User: Which surface of the ribonuclease P protein component from Gammaproteobacteria does this 74-residue minibinder cover?

Target: MKTQVCLNAFSRELRLLTPSEYSNVFNRPIRISSEKITVLITQNNKKHPRLGLAISKKSVKLAYQRNLIKRVIRDSFRRHQYSLPPIDMVAISKKGTQELSSAELHQVMIKLWLKIKKRYNAS

Starting binder: EPNLEGMTKEERRRELYRMEEEEVDKYAMILLEYLDEIKANKGTKREKELEKEYRAAKAEFQRRMAELERLKAQ

Folding the sequences together gives this model.
């Protein structure tokens, strides 16, 4: 009966939810790239960052690989959320992201968060 | 009302949602590829052509996102 469970509310607040929110990131994005992951960002009107993920079957073929990548990125985002500026972000995998171990991907994301903070403060 | 076709209304909705989610993710990658191509062709005639194509792809991405939201809201 219920399609929305309250247990997911916290993660949903940190996610881009609407077509408009996602599309807004693509209007005039600042692009920040690292190994196999690119993040597009734009300033938001909230008091916290928000994350959207796009991991296509074209870039990472196997569903379990896509799910693992999503989990690593979401976990890294949650751990660093309080140090990130109020931006909306879409993290997009490139071909071969699954070639990174979870530990390697985590390191990629840490470096990526630092690049984002540097770019935001420079504007 | 129960669905008598062997798949419930809810199961059909979840499958349609999954299919549309895949399309949304595909278009996000397409948009990123366009951004790369635009950067690589900055200052050329090709840049303007790519920007036009980018705007069209973004419109399709937005349409797909709206359908995904509709399927979620049922």

Model: Binder helix 1 lies across target strand residues R31, T38, L40, A54 and I92 and nearby loops. Helix 2 covers the helical stretch from target P19 to N27, and both helices touch target F26. All structures and binding effects here are model predictions, so experiments might show something different.

User: Binder D25 rests against target A54, I55 and S56, and binder L35 against target P29 and L40. What do D25R and L35E do in helix 1?

Model: Predicted affinity falls sharply, and the binder has no reliable placement. Either substitution could be responsible, so the starting design stays.

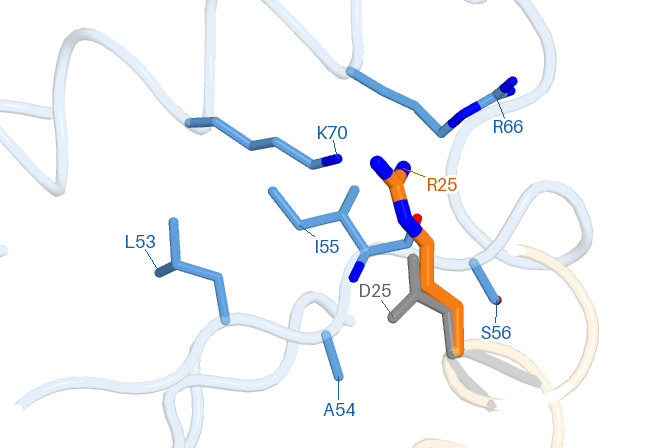
D25R overlaid on the earlier pose near target A54, I55 and S56, with the old side chain gray, the new orange and the target blue. Only one of the repeated predictions is pictured each time, with dashes for its possible hydrogen bonds; some don't hold up in repeat predictions, and the text doesn't count them.

User: What about M29E and L31Y in helix 1? The methionine grazes target S56, S59 and I92, and the leucine touches target F26.

Model: The calculation strongly favors the pair, making this the best design so far. E29 hydrogen-bonds to target S56 and meets target K58, while Y31 spans target F26, P29 and L40. Charge matching and broader packing may both help, but the pose also shifts, so credit cannot be divided.

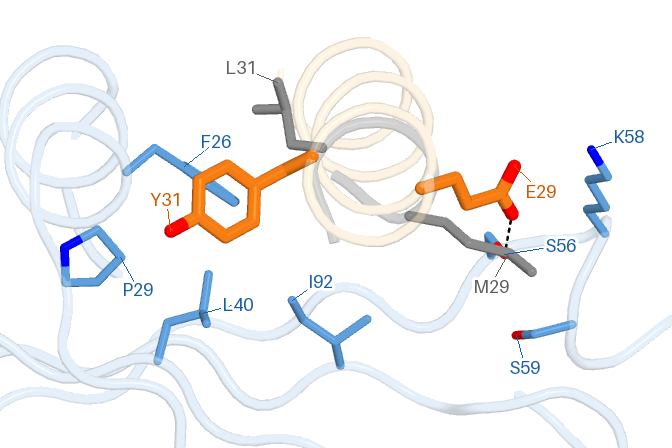
M29E and L31Y near target F26, P29, L40, S56 and K58.

User: Next come Y27F in helix 1, against target F26, and Q62H in helix 2, where glutamine skims target S23.

Model: This design comes out ahead in the prediction, and both substitutions carry forward. F27 still touches target F26, H62 hydrogen-bonds to target S23, and binder E33 gains a salt bridge to target K58. Either substitution could supply the benefit.

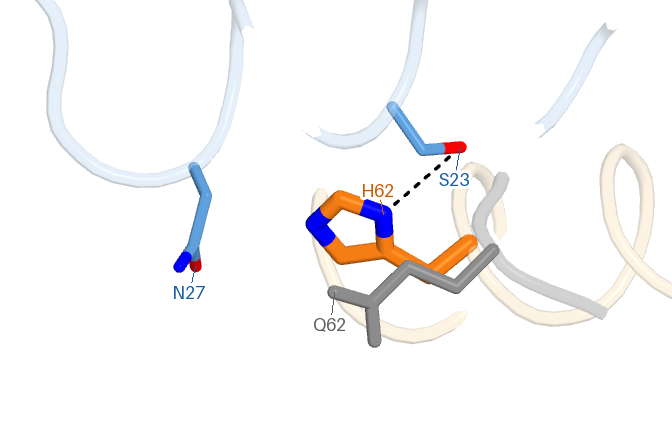
Q62H beside target S23 and N27.

User: Binder E29 contacts target S56 and K58, and L68 in helix 2 touches target P19. How do E29K and L68K fare?

Model: They are strongly disfavored by the calculation. K29 only brushes target K58, K68 makes no lasting contact, and binder E33 loses its salt bridge. Charge repulsion and lost packing are both plausible causes.

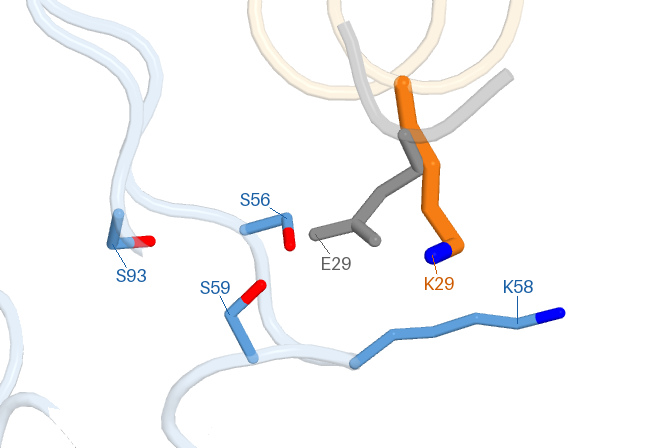
E29K near target S56 and K58.

User: And E29L at that same loop, with Y31L, where tyrosine covers target P29 and L40?

Model: Predicted affinity falls. L29 touches target S56 but cannot hydrogen-bond through its side chain, and L31 meets target F26 and L40. The missing acid or the missing ring could explain it.

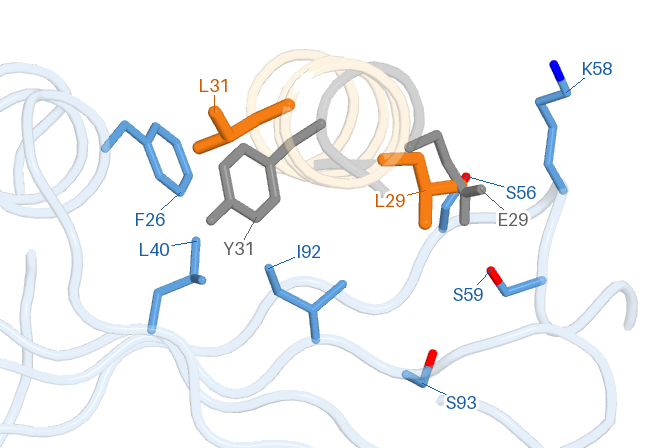
E29L and Y31L near target F26, L40 and S56.

User: Binder L32 sits on target T38 and I92, while E69 in helix 2 touches target P19 and bonds to the S20 backbone. What of L32S with E69V?

Model: The pair comes out far behind in the prediction, with no dependable pose. Serine probably gives up nonpolar packing and valine a hydrogen bond, though their effects are not separated.

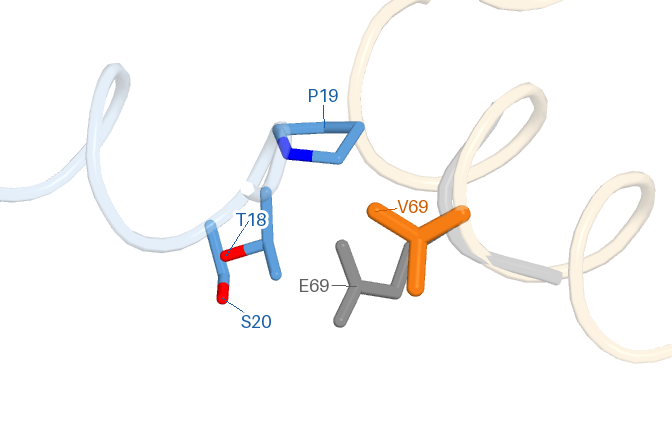
E69V overlaid on the earlier pose near target T18, P19 and S20.

User: What does M65Y do in helix 2, where methionine lies against target P19 and Y22?

Model: Predicted affinity drops steeply. Y65 keeps those partners and adds target L17 and T18, while binder E20 loses target P19 and binder K58 loses target N27. The bulkier ring may displace its neighbors.

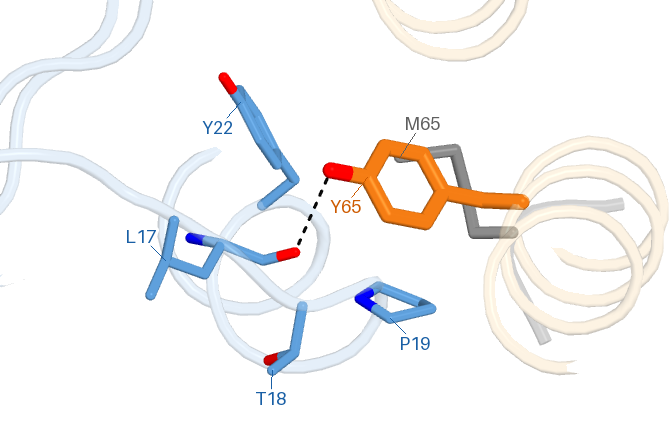
M65Y near target L17, T18, P19 and Y22, with the old binder overlaid on the new pose.

User: How about E29R alone, replacing the glutamate that hydrogen-bonds to target S56?

Model: The calculation disfavors it. That bond disappears, and arginine puts positive charge beside target K58, suggesting this loop prefers an acidic partner.

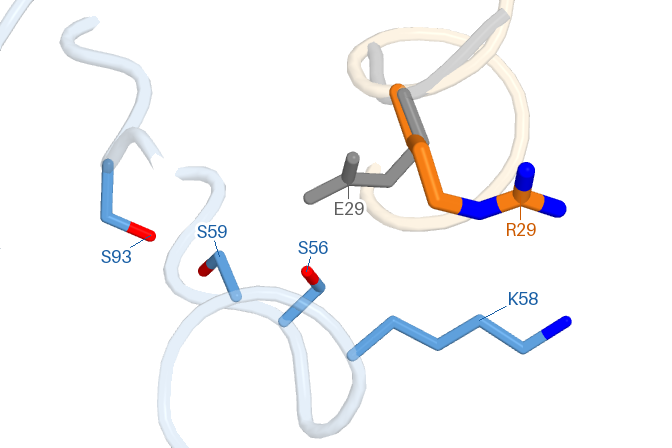
E29R beside target S56 and K58.

User: E33 in binder helix 1 pairs with target K58, and binder L68 touches target P19. What happens with E33Q and L68K?

Model: The prediction puts them far behind the best design so far. Neither new residue holds a target contact. Both designs containing L68K do very poorly, which casts suspicion on it without isolating it.

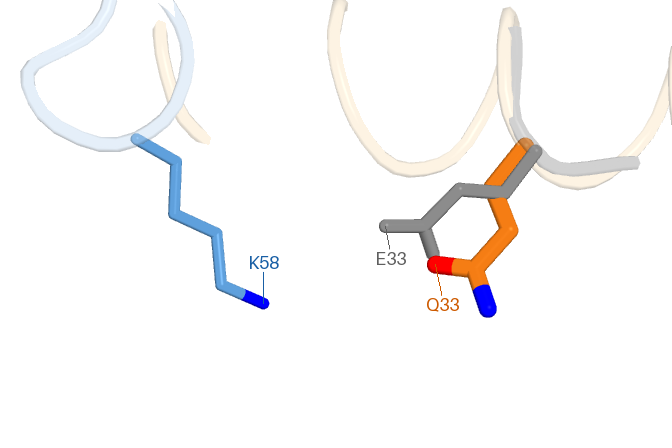
E33Q near target K58.

User: And F27V, where the binder's ring meets target F26?

Model: Predicted affinity falls a long way. Valine still reaches target F26, but hydrogen bonds to the target backbone at I55 and S20 vanish elsewhere. The larger ring may help seat the whole binder.

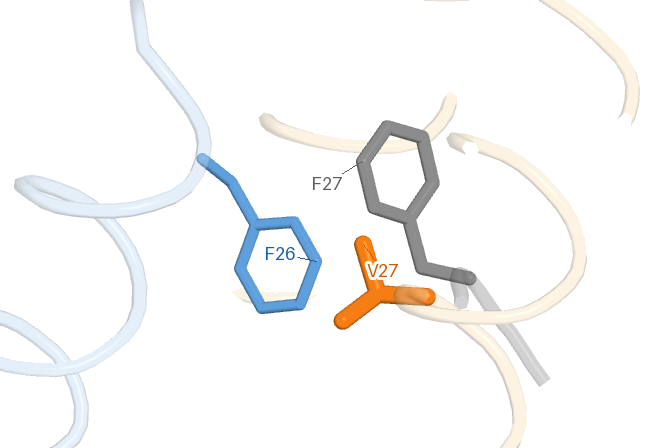
F27V against target F26.

User: Suppose that ring changes by F27Y, together with D25E, where aspartate bonds to the backbone of target I55?

Model: This design is disfavored by the calculation. Y27 retains target F26, while E25 lies along target A54, I55 and S56 without that bond. Either the added hydroxyl or the longer acid may fit less well.

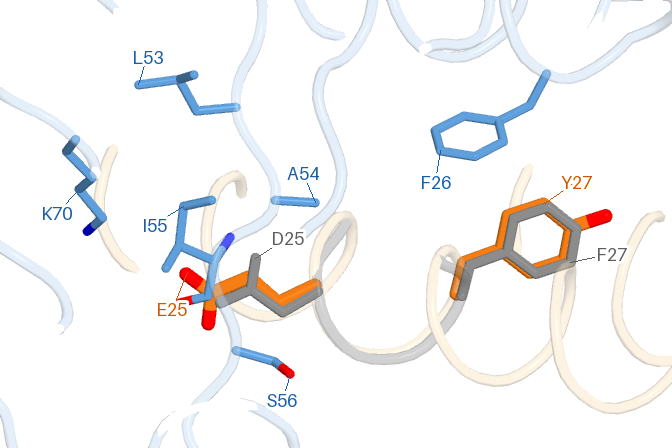
D25E and F27Y near target F26, A54, I55 and S56.

User: E20 in binder helix 1 touches target P19. What does E20M do?

Model: Predicted affinity rises, giving a new best design so far. M20 spreads over target L17, T18, P19 and Y22, and binder Y17 gains contact with target L17. A flexible nonpolar chain probably suits this largely nonpolar patch better than a charge.

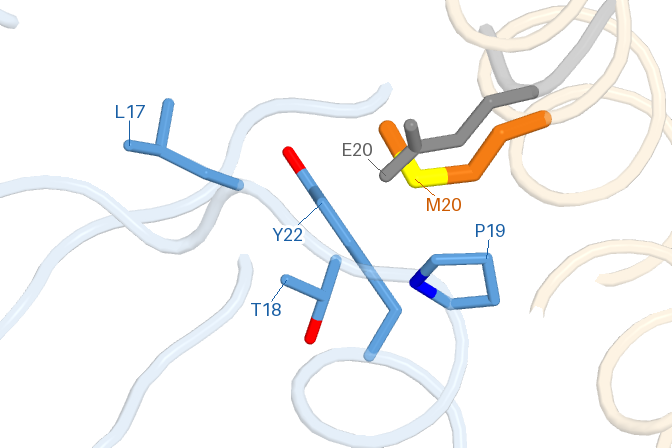
E20M near target L17, T18, P19 and Y22.

User: Binder D25 and E29 both contact target S56. What about D25E with E29D?

Model: Predicted affinity is about unchanged, so neither is kept. E25 reaches target A54, I55 and S56, and D29 preserves the hydrogen bond to target S56. Length seems negotiable when both remain acidic.

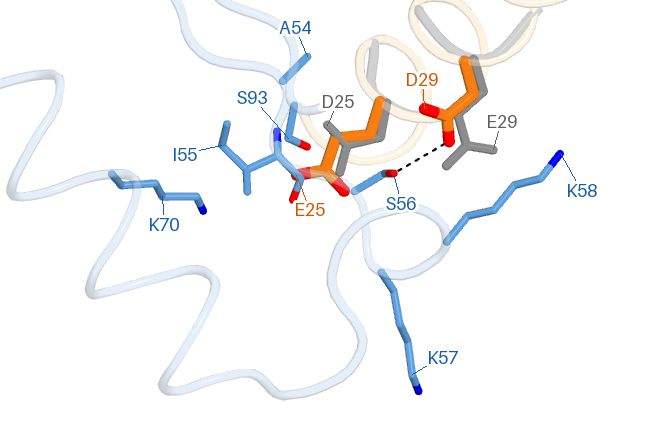
D25E and E29D near target A54, I55, S56 and K58.

User: And L35E alone, now that the leucine leans on target R31?

Model: It comes out level in the prediction, and leucine stays. E35 forms a salt bridge with target R31, perhaps offset by the cost of shedding water. This points toward D25R in the first design, although the surrounding binder has since changed.

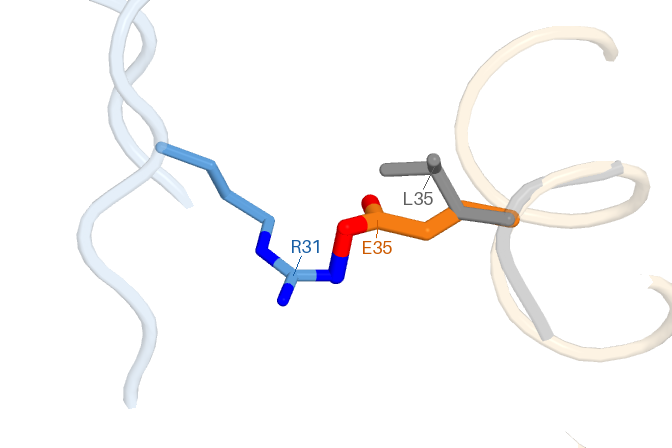
L35E beside target R31.

User: In helix 2, H62 touches target S23 and L68 touches target P19. How do H62L and L68Y do?

Model: They come out behind in the prediction. L62 still meets target S23, but Y68 hardly reaches target P19. Poorer packing on the proline or lost polarity beside the serine could be the cause.

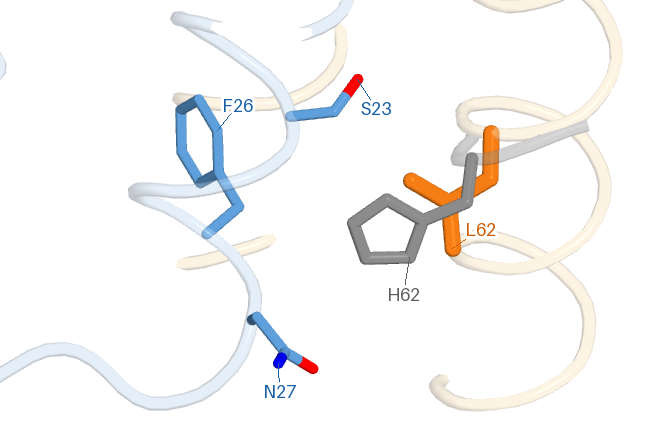
H62L near target S23, F26 and N27.

User: Binder D25 touches target S56, and binder K58 in helix 2 bonds to the backbone of target N27. What follows from D25S and K58T?

Model: Predicted affinity falls. S25 gains a hydrogen bond to the backbone of target I55, but T58 has no stable target contact. Threonine may be too short, though losing the acid could also matter.

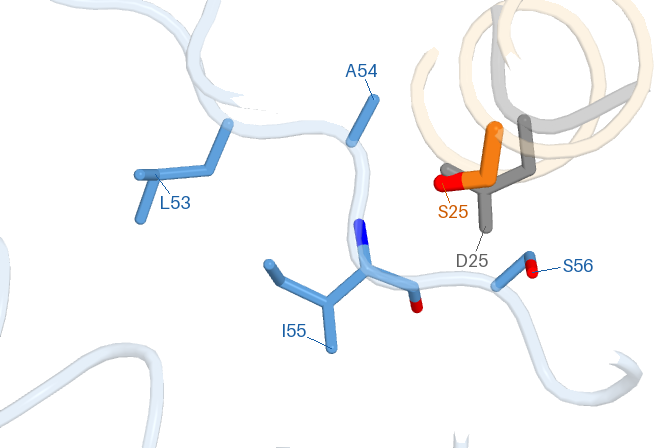
D25S near target A54, I55 and S56.

User: What about E29D, at target S56 and K58, with K72F in helix 2, where lysine grazes target T18 and P19?

Model: The calculation has no clear preference, so neither carries forward. D29 keeps the bond to target S56, and F72 settles on target P19. Aspartate again seems an adequate stand-in.

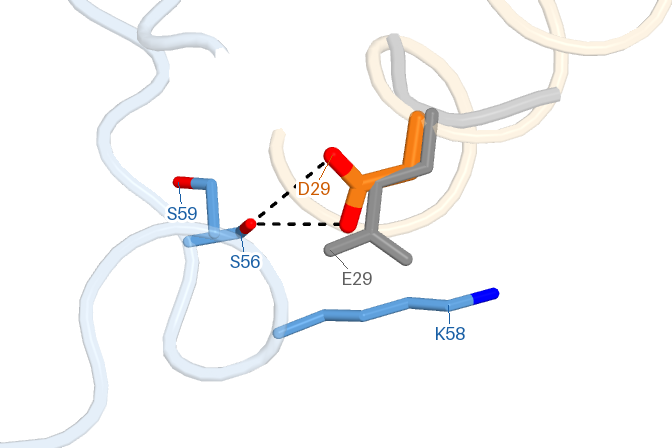
E29D near target S56, K58 and S59.

User: E21 in binder helix 1 only brushes target K70. What does E21M change?

Model: Predicted affinity holds about steady, and glutamate stays. M21 touches target Y22 while binder Y17 loses target L17, possibly an even trade.

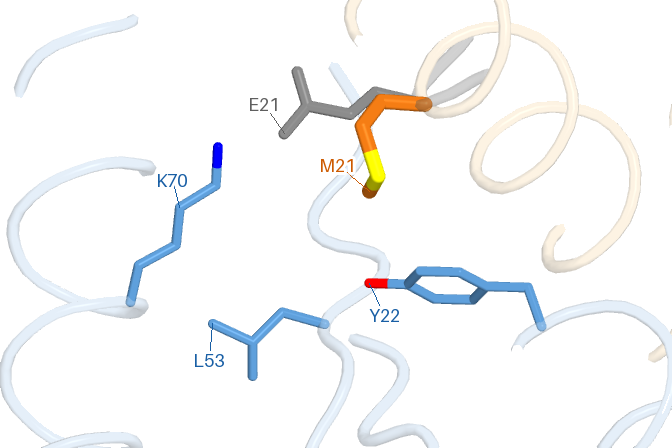
E21M near target Y22, L53 and K70.

User: And K72M, replacing the lysine at the edge of target T18 and P19?

Model: It roughly ties in the prediction and is not kept. M72 rests on target P19, and the contacts do not explain why that brings no gain.

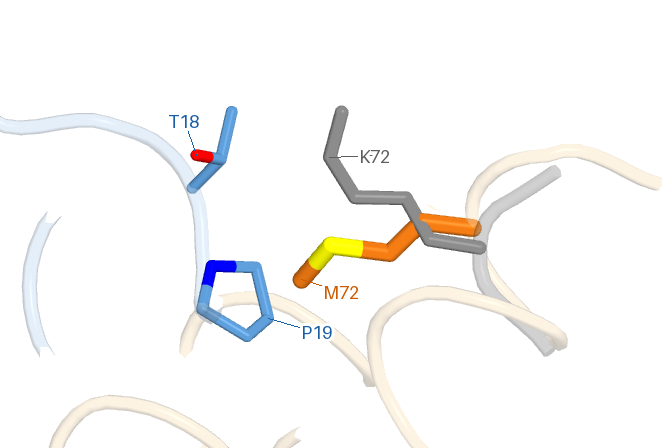
K72M beside target T18 and P19.

User: Which design is best overall, and what does this target want?

Model: The design carrying E20M, Y27F, M29E, L31Y and Q62H comes out far ahead of the start in the prediction, with a confidently modelled interface.

Final binder: EPNLEGMTKEERRRELYRMMEEEVDKFAEIYLEYLDEIKANKGTKREKELEKEYRAAKAEFHRRMAELERLKAQ

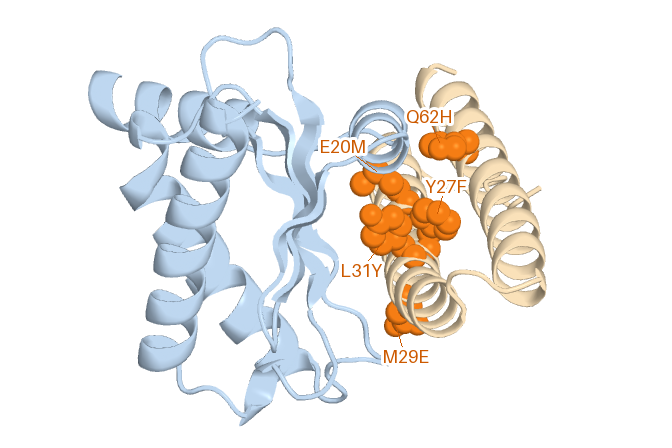
The final complex, with the target pale blue, the binder pale orange and side chains changed from the start as orange spheres.

The predictions favor a largely nonpolar face on helix 1: methionine at binder position 20 against target L17, P19 and Y22, and phenylalanine at 27 against target F26. They also favor an acid of either length at binder 29, facing target S56 and K58.

Paired substitutions give less direct support for binder Y31 on target P29 and L40, binder L32 on target T38 and I92, and acids at binder 25 and 33. The same holds in helix 2 for K58 reaching target N27, H62 on target S23, and L68 and E69 around target P19.

The calculations argue against positive charge facing the target's S56 loop, shrinking binder 27 to valine, and replacing binder M65 with tyrosine. Extra contacts at binder 21, 35 and 72 bring no clear predicted gain.